# Designing a nanobody against a putative methyltransferase

The target is a putative methyltransferase from Paraflavitalea sp. BL16E.

Target sequence: MVRYKPIKLPKGVPLNRVLDNSARELYKPAIDKLFQLVPDAMARKIPEANVQQAFVFDTICRYTKGKKAPKILCIGSFEDTACMSLKAVGYEVEEIDPSINCDLRTHFMKPTTIKGSYDVVFSTSVIEHVTLDTVFMAQVSALLKPGGMGITTCDFKEGWVPGDSKPDVDERLYTQHDLRERFLPVMSDCVLVDEPQWDCPNPDFTLIGIYQYTFATFVVKKTPRGVAK

Starting nanobody, numbered sequentially along the chain: EVQLVESGGGLVQPGGSLRLSCAASGSSISFYLPAWYRQAPGKGRELVAGISRSGRTSYADSVKGRFTISRDNAKNTLYLQMNSLRPEDTAVYYCAFIPGSGTVSGRFLYWGQGTLVTVSS

Every structure and every change in binding described here is a computed prediction, not a measurement.

## CDR2 and the target's Ile208 loop

How does the binder fare against the starting design with Ser52 to Ala and Ser58 to Leu in CDR2? It is predicted to fare worse. Ser58 originally hydrogen-bonds to the backbone of target Gly209, while Ser52 only grazes the surface. Leucine's side chain cannot supply that bond, but the variant cannot be placed reliably, so the cause stays uncertain. Both serines stay.

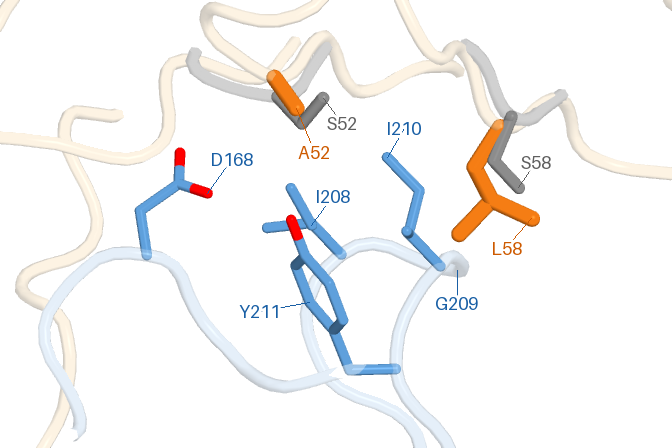
Ser58 to Leu and Ser52 to Ala are laid onto the earlier pose, with old side chains gray, new ones orange, and target Asp168 and Ile208 through Tyr211 blue. The close-ups each come from a single predicted structure, whose polar contacts are dashed; the text counts only contacts that most of the models share.

## CDR3 and the neighboring CDR2

Where do Thr103 to Gly and Phe108 to Asn, both in CDR3, belong: stronger binder, weaker binder or no change? Stronger, by prediction. Phe108 rests against target Lys45 and Glu79, and asparagine hydrogen-bonds to both, which plausibly suits this charged patch better. Gly103 gives up a backbone bond to target His129, and the whole pose shifts, so neither mutation earns the credit alone. Both are carried forward.

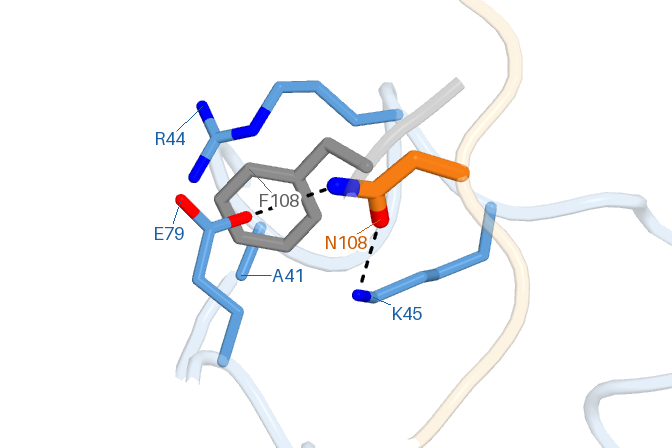
Phe108 to Asn is shown beside target Ala41, Arg44, Lys45 and Glu79.

Does Arg56 to Ile in CDR2, with Ser101 to Ile, Gly102 to Pro and Val104 to Ser in CDR3, impair binding? No, predicted binding improves greatly. Ile56 lies against target Ile210, as arginine did, but matches its nonpolar character. Ser104 gains a hydrogen bond to target Asp97 that valine's side chain cannot make. Ile101 and Pro102 only brush the target, though proline may stiffen the loop. All four join the best design so far.

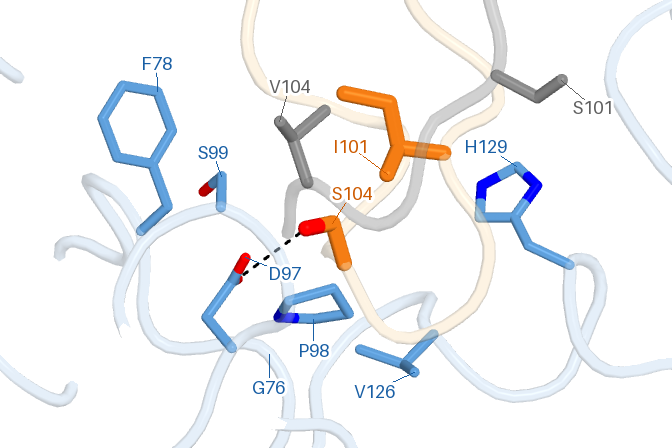
Val104 to Ser and Ser101 to Ile appear near target Phe78, Asp97 and His129.

Are Ser58 to Ile and Gly100 to Ile bad news? Yes, predicted binding suffers badly. The isoleucines find nonpolar partners in target Ile210 and Val169. However, Ser58's hydrogen bond, now to the backbone of target Ile208, disappears, and binder Leu33 loses contact with target Pro167 through Val169. The added bulk may unseat the binder, and neither mutation is kept.

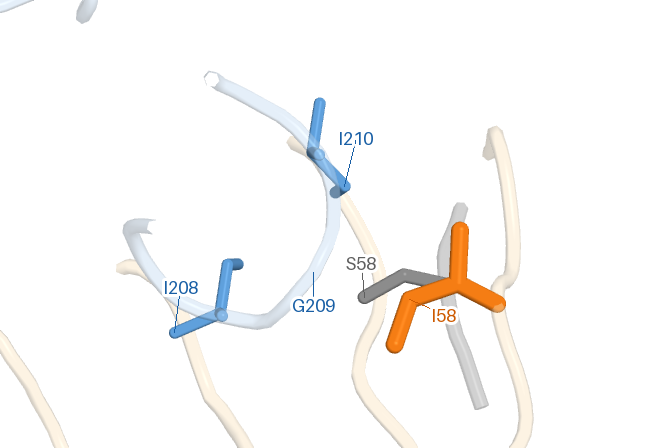
Ser58 to Ile faces target Ile208, Gly209 and Ile210.

## Along the CDR3 loop

How do Gly103 to Tyr and Asn108 to Thr compare with the best design so far? They are predicted to do worse, and are dropped. Tyrosine reaches a largely hydrophobic patch that includes target Ile75, Val126 and Phe136, but binder Ser104 and Gly106 lose their hydrogen bonds to target Asp97 and Ser125. Thr108 keeps the bond to target Lys45 and loses one to the backbone of Phe78. New burial apparently fails to repay the lost bonds.

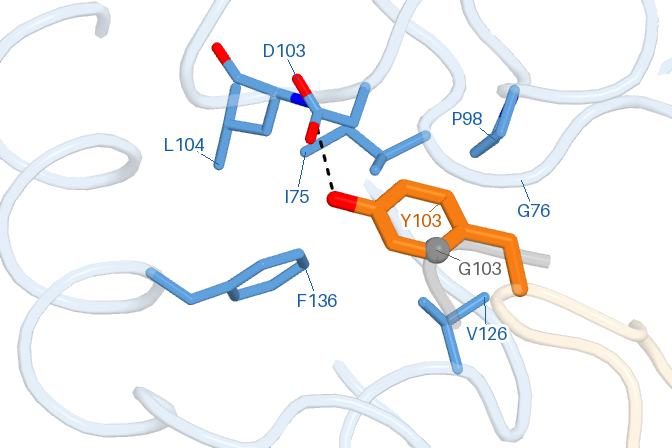
Gly103 to Tyr sits among target Ile75, Pro98, Val126 and Phe136.

Stronger, weaker or unchanged: which describes Gly100 to Leu with Ile101 to Lys? Weaker, in the prediction. The old residues hardly engage the target; Leu100 now meets target Asp168, while Lys101 finds no charged partner. Binder Leu33 again leaves target Pro167 through Val169, as in the trial containing Ile100, suggesting that bulk at position 100 disturbs that contact. Neither mutation stays.

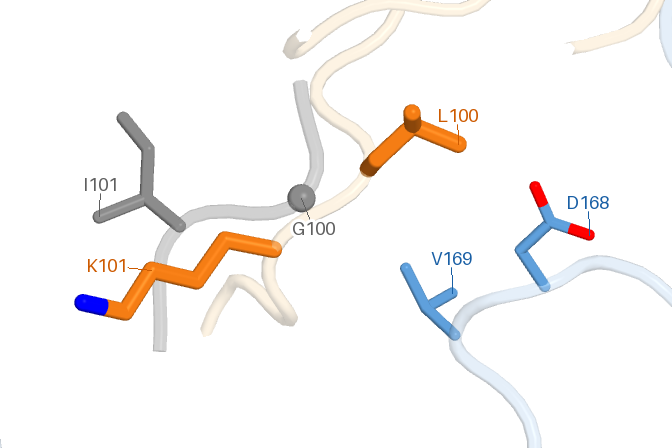
Gly100 to Leu and Ile101 to Lys appear by target Asp168 and Val169, with the old binder laid onto the new pose.

Is binding impaired by Pro99 to Gly, Pro102 to Gly, Gly103 to Thr and Arg107 to His? Yes, modelled binding weakens, and the set is discarded. Arg107 forms salt bridges with target Glu128, Asp155 and Asp170. Histidine, shorter and mostly neutral, keeps a hydrogen bond to target Tyr213 but loses those bridges. That is a likely cost, although removing the prolines may also loosen the loop.

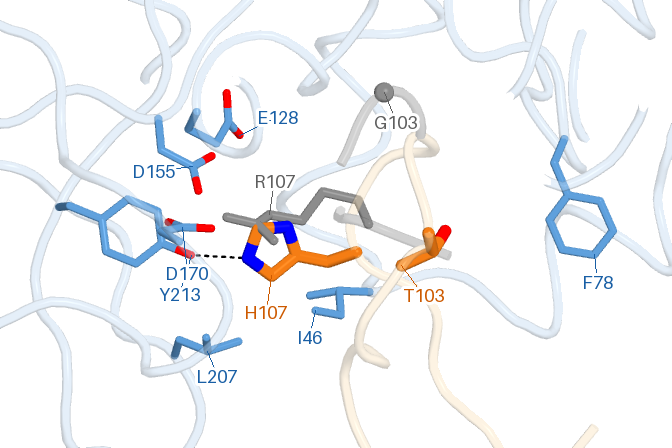
Arg107 to His and Gly103 to Thr are drawn with target Phe78, Glu128, Asp155, Asp170 and Tyr213.

Does Ile101 to Ser with Gly103 to Tyr spell trouble? Yes, predicted binding falls, so both are set aside. Position 101 skims target His129 either way. Tyrosine again fills the hydrophobic patch, and binder Ser104 and Gly106 again lose their bonds. Seeing this with a different companion mutation points toward the tyrosine.

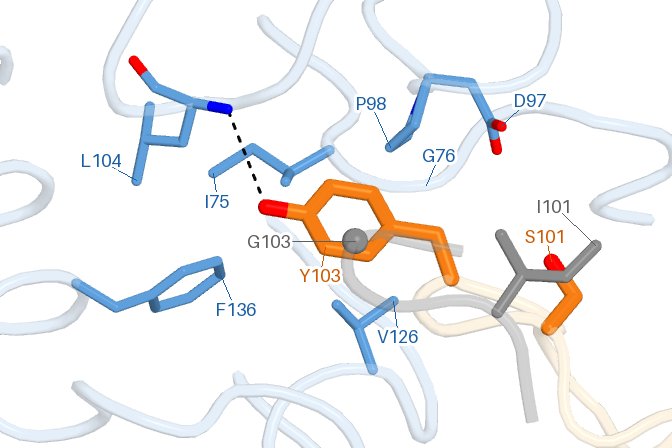
Gly103 to Tyr and Ile101 to Ser are shown with target Ile75, Asp97, Val126 and Phe136.

## CDR1, CDR2 and CDR3 around target Asp168 and Asp97

How does the binder fare with Leu33 to Tyr in CDR1 and Arg53 to Asn in CDR2? Far worse, by prediction, and neither is kept. Both new residues hydrogen-bond to target Asp168, but Tyr33 lacks leucine's contacts with target Pro167, Val169 and Tyr211. The bonds from binder Ser104 and Gly106 also vanish, so the disturbance seems to spread into CDR3.

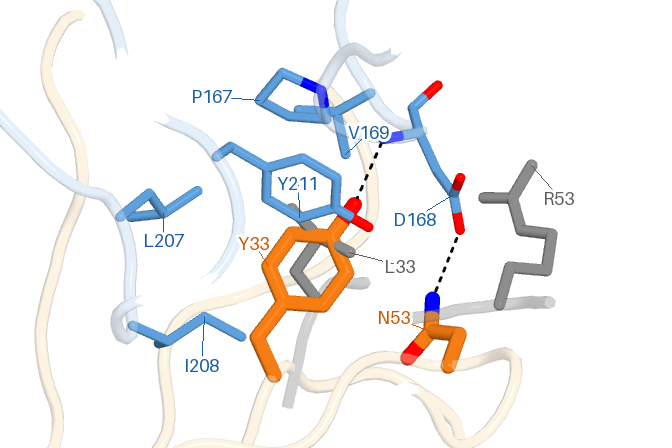
Leu33 to Tyr and Arg53 to Asn lie near target Pro167 through Val169, Ile208 and Tyr211.

Which bin takes Gly103 to Tyr with Ser104 to Tyr: stronger, weaker or no change? Much weaker, as computed. Tyr103 touches target Val126 and Val130, while Tyr104 trades the hydrogen bond to target Asp97 for contact with Phe78 and Ser99. Binder Leu33 also loses contacts. Two large rings probably crowd this turn, and both are rejected.

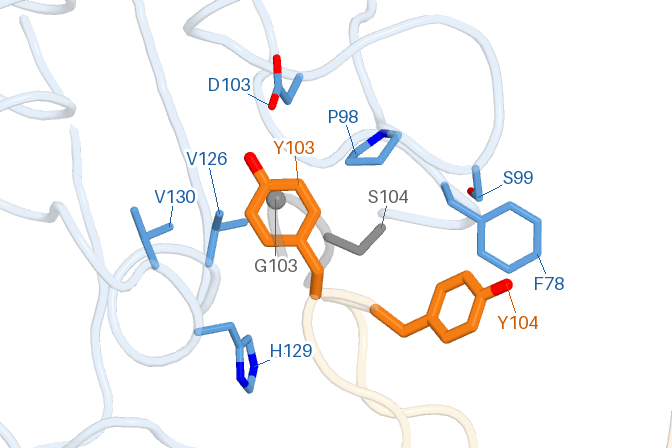
Ser104 to Tyr and Gly103 to Tyr appear among target Phe78, Pro98, Ser99, Val126 and Val130.

Do Leu33 to Ile, Arg53 to Ser, Ser105 to Asn and Leu109 to Gly impair binding? Yes, severely in the prediction, and none is retained. Beforehand, Leu33 and Arg53 meet target Asp168, Ser105 bonds to the backbone of target Thr124, and Leu109 rests on target Ile46. The variant has no trustworthy pose, so we cannot tell which change matters most.

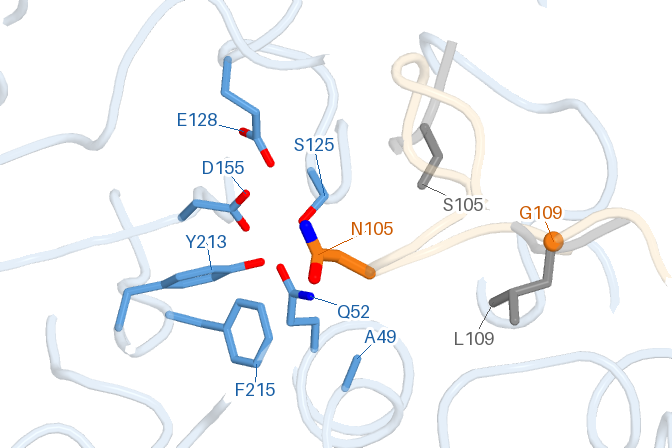
Ser105 to Asn and Leu109 to Gly are laid onto the earlier pose, near target Ala49, Ser125, Glu128 and Tyr213.

Is Leu33 to Glu with Pro99 to Arg bad news? No, good news: predicted binding rises. Glu33 stays against target Asp168 and Ile208 and adds a hydrogen bond to Tyr211. Binder Arg53 now forms a salt bridge with target Asp168, perhaps easing the approach of two acids. Arg99 holds no lasting contact with the target, so its role is unexplained. Both enter the best design so far.

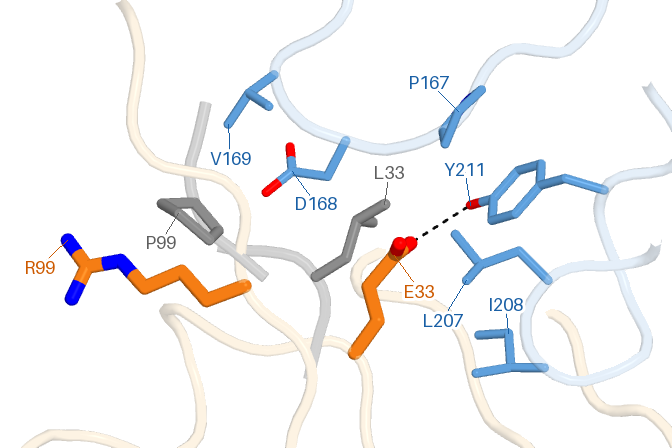
Leu33 to Glu and Pro99 to Arg are shown with target Asp168, Ile208 and Tyr211.

## The backbone contacts of CDR2 and CDR3

How do Ser58 to Asn and Ser104 to Lys fare? Far worse, by prediction, so the serines remain. Asn58 bonds to the backbone of target Gly209 instead of Ile208. Lysine might seem a natural partner for target Asp97, yet it bonds to target Ser99 instead, perhaps being too long. Binder Glu33 also loses its hold on target Asp168 and Tyr211.

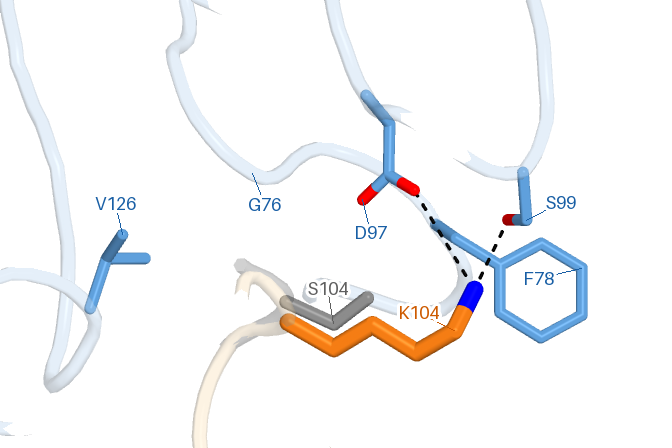
Ser104 to Lys is drawn beside target Phe78, Asp97 and Ser99.

Do Gly103 to Ser and Gly106 to Leu make a stronger binder, a weaker one or neither? A far weaker one, as modelled. The glycines use their backbones to bond to target His129 and Ser125. Their replacements lose those bonds, with Ser103 resting on target Pro98 and Leu106 on target Phe78 and Glu79. Side chains here probably prevent a close backbone approach, and the glycines stay.

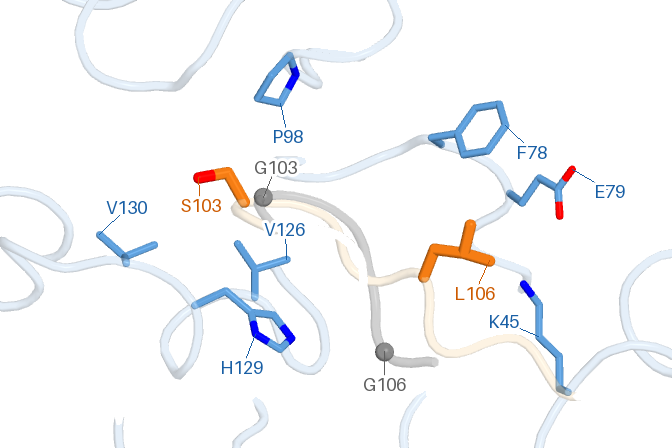
Gly103 to Ser and Gly106 to Leu appear with target Phe78, Glu79, Pro98 and His129.

Does Ser52 to Arg with Leu109 to Ile impair binding? Yes, predicted binding declines, and both are dropped. Arg52 gains a hydrogen bond to target Tyr211, and Ile109 keeps the backbone bond to target Arg44. But binder Glu33 and Arg53 no longer press against target Asp168, suggesting that the gain comes at the expense of existing contacts.

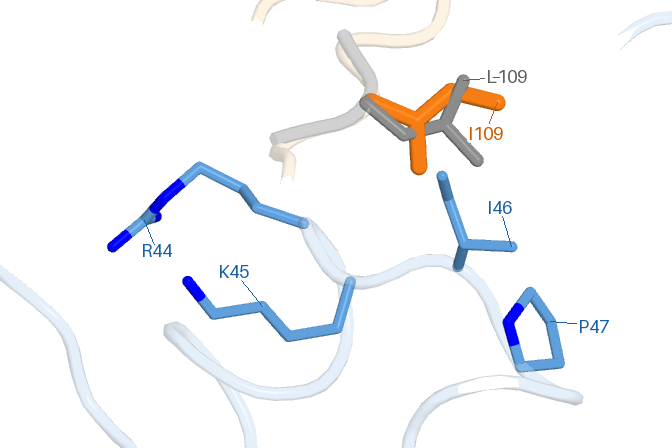
Leu109 to Ile lies alongside target Arg44 through Pro47.

## The whole interface

The best design overall, predicted to bind far better than the start, carries Leu33 to Glu, Arg56 to Ile, Pro99 to Arg, Ser101 to Ile, Gly102 to Pro, Thr103 to Gly, Val104 to Ser and Phe108 to Asn.

Final sequence: EVQLVESGGGLVQPGGSLRLSCAASGSSISFYEPAWYRQAPGKGRELVAGISRSGITSYADSVKGRFTISRDNAKNTLYLQMNSLRPEDTAVYYCAFIRGIPGSSGRNLYWGQGTLVTVSS

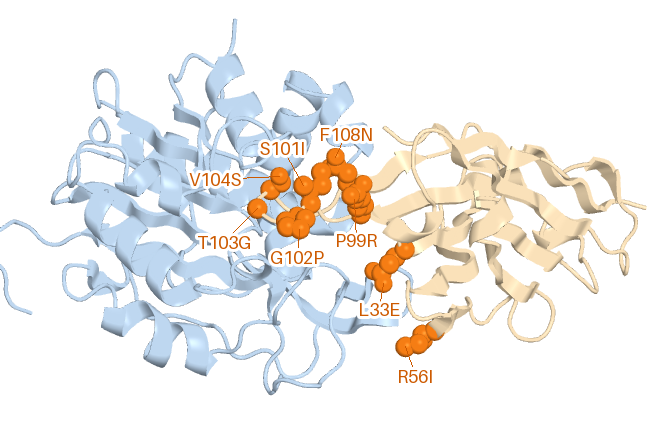
The final complex shows the target in pale blue, the binder in pale orange and the mutated side chains as orange spheres.

So what does this target want? The predictions favor a CDR3 that is small where it approaches closely: glycines at 103 and 106 for backbone bonds, and serines at 104 and 105 for target Asp97 and Asp80. They favor a long positive side chain at 107 for target Asp155 and Asp170, and a polar amide at 108 for target Lys45 and Glu79. Around the target's Asp168 and Ile208 loops, they favor a hydrogen-bonding Glu33, a positive Arg53, a nonpolar Ile56 and a small Ser58.

They disfavor added bulk at binder positions 58, 100, 103, 104 and 106, and the loss of Arg107. Because the mutations come in groups, each preference is an inference. The recurring lesson is that a larger side chain can gain contacts of its own while the design loses hydrogen bonds and packing elsewhere.